Designing a minibinder against a bacterial ChrR-like cupin

The binder covered a patch where two distant stretches of the target chain met: a loop and neighboring strands near the N terminus, and the end of a helix with its trailing loop near the C terminus. This surface belonged to a bacterial ChrR-like cupin domain-containing protein. The structures and binding outcomes described here were all predictions, with no experimental measurements behind them.

Target sequence: MTTLETSYDAVASYVPDLGNIWVPWDEASGSEIKLVKLNPSTGEMIVFIKTPPGKTLTKHFHPGTVVVYVVQGSWTYNEGWVAGPGDSVVEAAGSTHAPTMLDGDEPTIIFAVIQGSLEFVDDEGNRVGYDNWQTLLERYNNHCRTLGVPARDLTTW

Starting binder, 64 residues: SLADFFVYLIANPDELNEYLYENDHKEVPQQVNELHEEGEISDRDYARFIDLLQDWVKEYLASQ

Predicted complex (target, then binder):
């Protein structure tokens, strides 16, 4: 039996929601994204996404898995189910989706852990854009500058 | 005090919106942030300011 010694105590990172910002993200749907943490080593993105009711996110492909938790509102891929508050959605690697938010009085808010990138596609399946941890960080930093607020350190784990 | 003034504006969003319109809307957040870092503006008031600022900036940019 091998005993391993570590030279440091593991600690959790505390990420308060108070004072965090929504960054304009998907123009077509009016979606905004709130960044919790970005991992430069793995490309993992931990985010909230807020989308107006009745809107559909731009069609996109995920090279990695996405785990979604619905905070408020409801959404579907029109595949026989509707995810509402408290539900989870696991998006398999390689899947292509254009999630639609149900109508209502409030935006749909999800919490998502995204492995890798979002690859945006047109109706013919051609890639037309992408987001990864680097593009989201740049978008966040630019929006902080627009608002005049200090940027958080999103990349230290 | 300046902190009391900003706390008043945060509690009165229409007046905060006018203040942002009449002043440098990028410098006002810096002033509020400095007061918050100094402990003169609470976490709750700062968070509310950030929410109000985001709404204001969104409408401001839409009007350009």
């Amino acid at each position: 039996m091998t005993t391993l010694e570590t030279s440091y105590d593991a600690v959790a990172s505390y990420v308060p929601d108070l004072g965090n910002i929504w960054v304009p993200w998907d123009e077509a749907s009016g979606s905004e994204i709130k960044l919790v943490k970005l991992n430069p080593s793995t490309g993992e993105m931990i985010v909230f996404i807020k989308t107006p009711p009745g809107k559909t996110l731009t069609k996109h492909f995920h090279p990695g898995t996405v785990v979604v938790y619905v905070v408020q509102g409801s959404w579907t891929y029109n595949e026989g189910w509707v995810a509402g508050p408290g539900d989870s959605v696991v998006e398999a690697a390689g899947s292509t989706h254009a999630p639609t938010m149900l109508d209502g009085d409030e935006p749909t808010i999800i919490f998502a852990v995204i492995q890798g990138s979002l690859e945006f596609v047109d109706d013919e399946g051609n890639r037309v854009g992408y987001d990864n941890w680097q593009t989201l960080l740049e978008r966040y930093n630019n929006h902080c500058r627009t608002l005049g607020v200090p940027a958080r350190d999103l990349t230290t784990w | 005090s300046l902190a009391d003034f900003f706390v008043y504006l945060i509690a009165n969003p229409d007046e905060l919106n006018e203040y942002l319109y009449e002043n440098d809307h990028k410098e006002v957040p810096q002033q509020v942030n400095e007061l918050h870092e100094e402990g003169e503006i609470s976490d709750r008031d700062y968070a509310r300011f950030i929410d109000l600022l985001q709404d204001w900036v969104k409408e401001y940019l839409a009007s350009q």

The binder made contact through its third and fourth helices. Each design was made from, and compared with, the best one so far, called the parent.

1. The first design combined N33W and K58N. Binder N33, in helix 3, had rested on target P150, while K58, in helix 4, had formed a salt bridge with target E32. The pair was predicted to diminish binding. W33 still met the proline, but N58 had no lasting partner, so the lost charge pairing was a plausible cause.

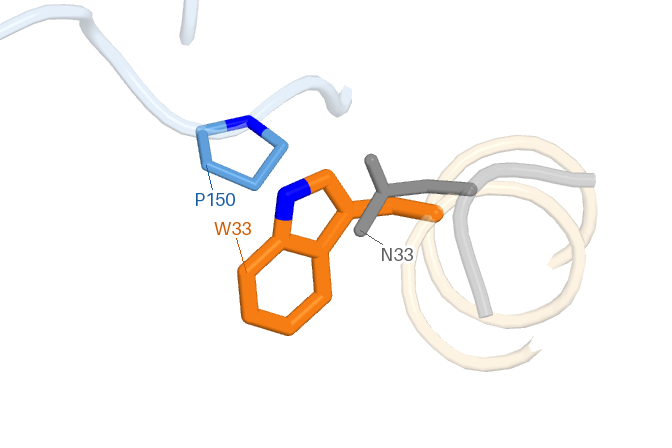
N33W beside target P150, with the old side chain in gray, the new one in orange and the target in blue. Each close-up shows one of several predicted models, with close polar atoms joined by dashes; the description keeps to bonds found in a majority of the models.

2. Q54R and L61R placed two arginines in helix 4. Q54 had lain against target I21 and L147 and hydrogen-bonded to the backbone of target W22, while L61 had grazed target T146. Predicted affinity decreased sharply. No reliable binding arrangement emerged; perhaps arginine was too long for the space around position 54.

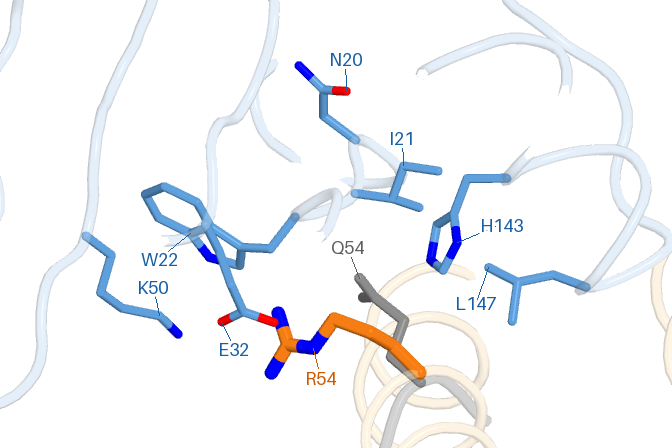
Q54R among target residues including I21, W22, H143 and L147.

3. K26R and P29M altered helix 3, where K26 had brushed target R145, T146 and G148, and P29 had sat against G148. Together they were predicted to boost binding, and this design became the parent. R26 hydrogen-bonded to the target R145 backbone and contacted G148, M29 covered target G148 and V149, and binder H25 gained a hydrogen bond to the target T146 backbone. Fuller coverage of this helix end, where backbone groups are often exposed, probably helped.

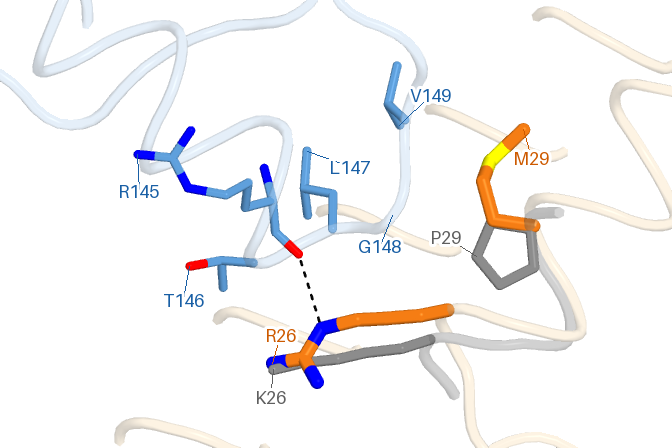
K26R and P29M with target R145 through V149.

4. N33R and V57K put positive charges where the binder had touched target P150 and L147, respectively. The combination was computed to be strongly unfavorable. The binder could not be placed with confidence, possibly because a charged lysine was a poor substitute for valine against a hydrophobic leucine.

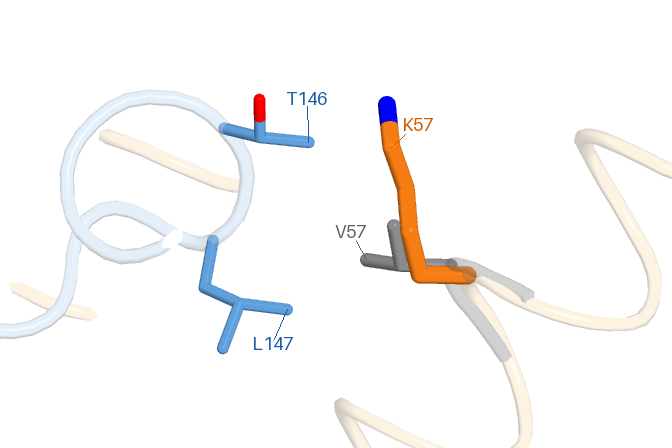
V57K laid onto the parent's pose, near target T146 and L147.

5. A11E changed a helix 1 residue that had made no consistent contact with the target. Predicted affinity increased, and the mutation was kept. E11 had no stable target partner either, so its contacts did not explain the gain.

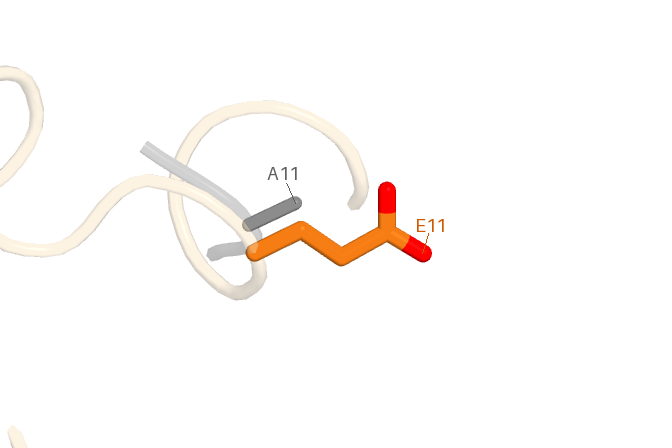
A11E, with no target residue close enough to be drawn.

6. N33K came with Y46F. In the current parent, N33 hydrogen-bonded to the target G148 backbone as well as touching P150, which binder Y46 only skimmed. The design was computed to be unfavorable. K33 kept the proline contact without the hydrogen bond. Among other shifts, binder F46 and D43 met target L18, while binder A47 left it and I50 left target V149. These losses may have outweighed the new contacts.

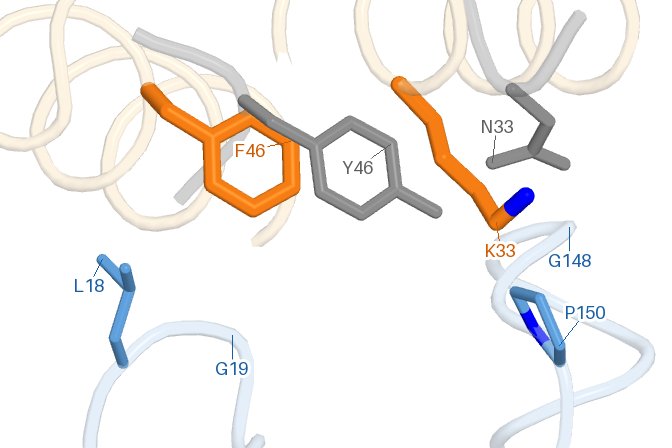
N33K and Y46F with target L18, G19, G148 and P150.

7. M29F and K58N replaced the methionine lying over target G148 and V149 and the lysine paired with target E32. This was predicted to be very damaging. With no dependable model of the complex, the cause remained uncertain, although both designs containing K58N had given up the salt bridge.

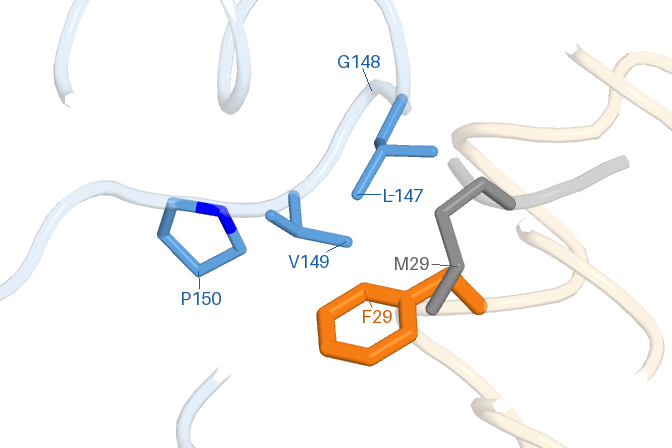
M29F with target L147 through P150.

8. H25Y and N33L exchanged two side chains that had hydrogen-bonded to the target backbone, at T146 and G148, and touched target L147 and P150. A large decrease in predicted affinity followed, and the binder's position became uncertain. Leucine's side chain cannot form hydrogen bonds and tyrosine is longer than histidine, so both backbone links may have been lost.

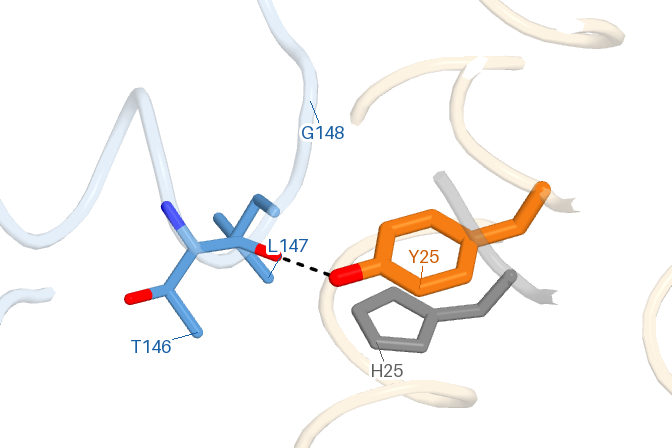
H25Y near target T146, L147 and G148.

9. I50V and Q54N each removed one carbon from a helix 4 side chain. I50 had contacted target V149, and Q54 had engaged target I21, L147 and the W22 backbone. The pair was predicted to be advantageous and was carried forward. V50 still reached V149. N54 gave up I21, kept the other two contacts and added a hydrogen bond to target H143, suggesting that the shorter amide sat better there.

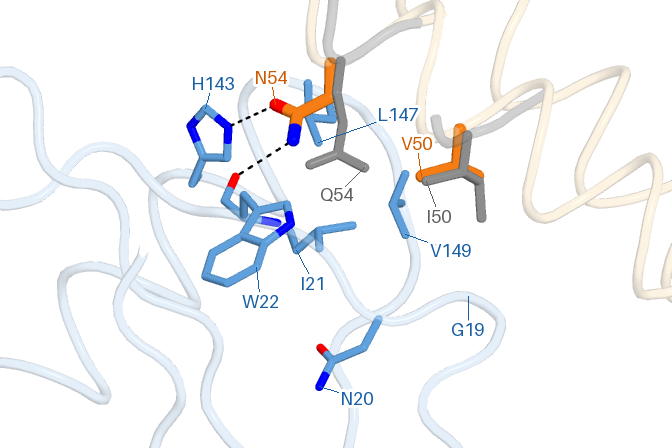
Q54N and I50V with target residues including W22, H143, L147 and V149.

10. N33Y alone replaced the asparagine that bonded to the target G148 backbone and leaned on P150. The mutation was predicted to diminish binding. Y33 retained only the proline contact. Although aromatic rings often stack well on proline, this one apparently could not make up for the hydrogen bond.

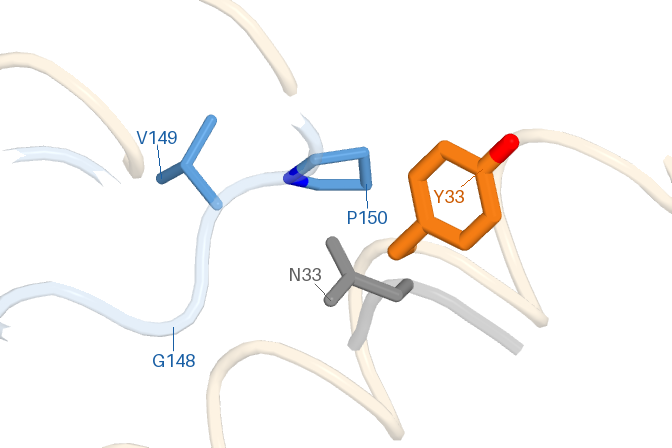
N33Y beside target G148, V149 and P150.

11. D51E was paired with N54D. D51 had lightly touched target N20, while N54 had hydrogen-bonded to target W22 and H143 and rested on L147. The result was computed to be favorable, and both mutations joined the parent. E51 made no persistent contact, and D54 kept H143 and L147. Binder K58 took over the W22 backbone bond and also lay against H143. Aspartate, unable to donate a hydrogen bond, may have freed that backbone site for the lysine.

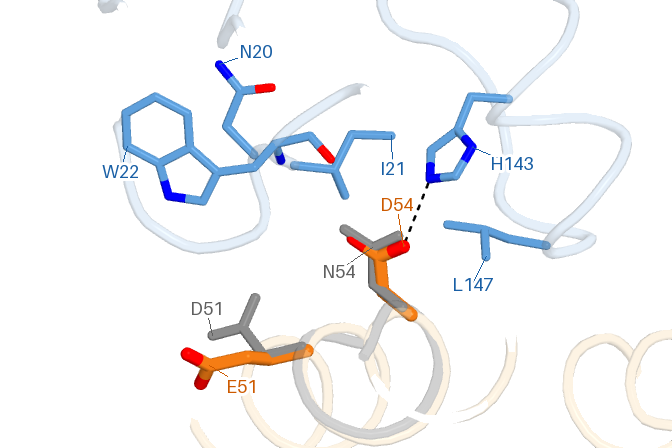
N54D and D51E with target N20, I21, W22, H143 and L147.

12. R26T and K58D changed an arginine resting on target T146 and a lysine engaging target W22, P24, H143 and E32. Predicted affinity decreased steeply. T26 only grazed the target, and D58 put a negative charge near E32. Trading a salt bridge for repulsion likely contributed, though the two mutations were not separated.

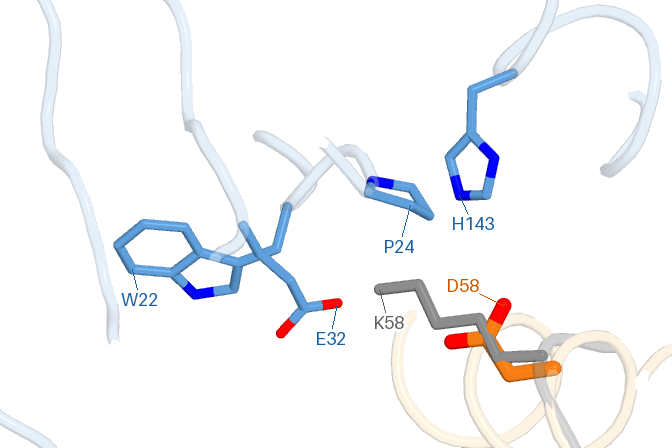
K58D with target W22, P24, E32 and H143.

13. R26K and D54E both preserved charge. R26 had touched target T146, and D54 had bonded to target H143 and contacted L147. The design was predicted to diminish binding greatly. K26 stayed on T146, but E54 reverted to the starting glutamine's contacts with target I21, W22 and L147. Neither it nor binder K58 engaged H143 any longer, which suggested that length mattered at position 54.

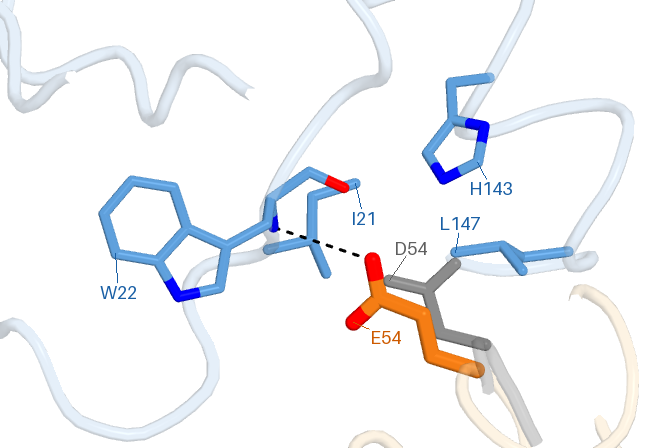
D54E with target I21, W22, H143 and L147.

14. R26L and A47R replaced residues that had sat on target T146 and L18, respectively. They were computed to be highly unfavorable together. R47 reached target D17 as well as L18, but L26 made only glancing contacts, and binder H25 lost target L147. A looser hold by helix 3, added bulk at position 47, or both could have been responsible.

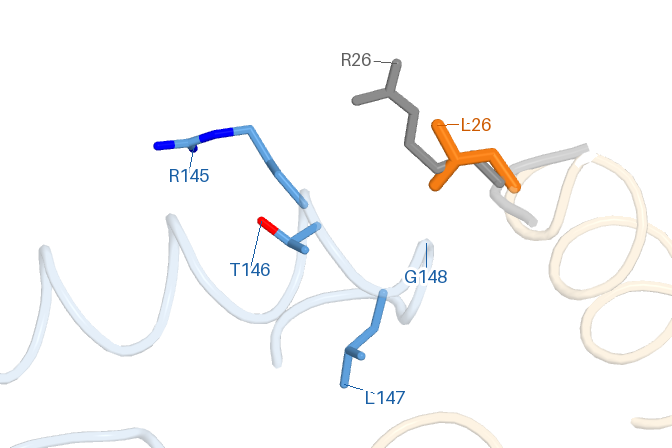
R26L with target R145 through G148.

15. A47E by itself changed the alanine lying against target L18. It was predicted to be severely damaging. E47 still touched L18, so the contacts alone offered no explanation. A long, charged side chain may have suited this hydrophobic spot poorly, which would also fit the design containing A47R.

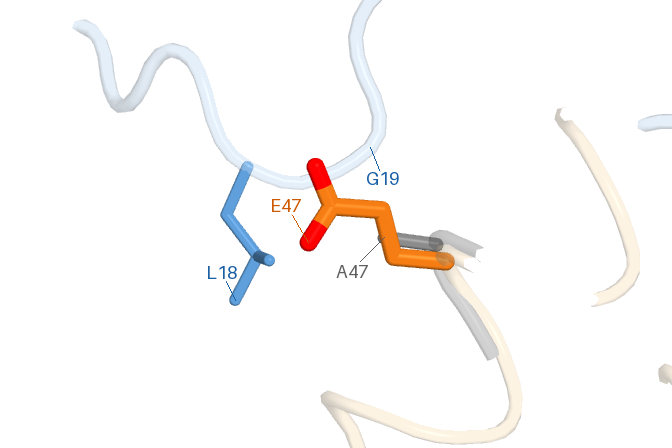
A47E beside target L18 and G19.

16. M29F and D54F introduced two aromatic rings. M29 had spanned target L147, G148 and V149, and D54 had engaged target H143 and L147. Predicted affinity decreased substantially, and no trustworthy bound structure was obtained. Phenylalanine could not supply the hydrogen bond to H143, and either ring may have crowded the interface.

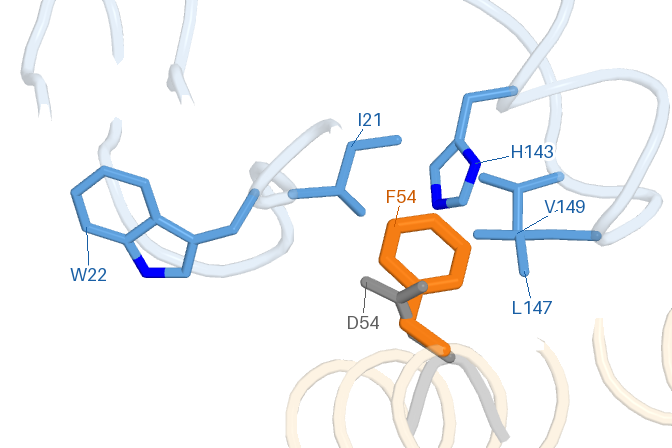
D54F laid onto the parent's pose, with target I21, W22, H143, L147 and V149.

The best overall was design 11, carrying A11E, K26R, P29M, I50V, D51E and Q54D relative to the start. It was predicted to bind far better than the starting binder, and its interface was modelled with confidence.

Final sequence: SLADFFVYLIENPDELNEYLYENDHREVMQQVNELHEEGEISDRDYARFVELLDDWVKEYLASQ

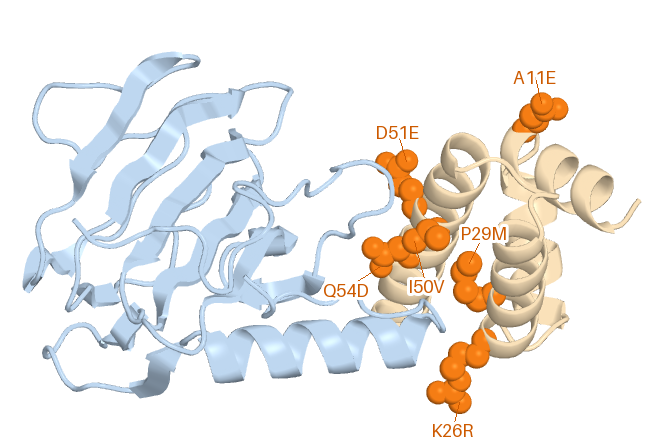
The whole final complex, with the target in pale blue, the binder in pale orange and side chains that differ from the start as orange spheres.

The predictions favored a binder that covered target L147 and V149 with moderately sized hydrophobic side chains, here M29, V50, L53 and V57, and set a small one, A47, against target L18. Along helix 3, they favored H25 and N33 for hydrogen bonds to the target backbone, with arginine at position 26. Along helix 4, they favored a short hydrogen-bond acceptor at position 54, facing target H143, and a lysine at 58 reaching target E32 and the W22 backbone.

The clearest changes to avoid, each tested alone, were glutamate at binder position 47 and tyrosine at 33. With less certainty, because the mutations came in pairs, the predictions also disfavored other replacements for N33, aromatic substitutions at 25 or 29, long or bulky side chains at 54, lysine at 57, and the loss of R26 or K58.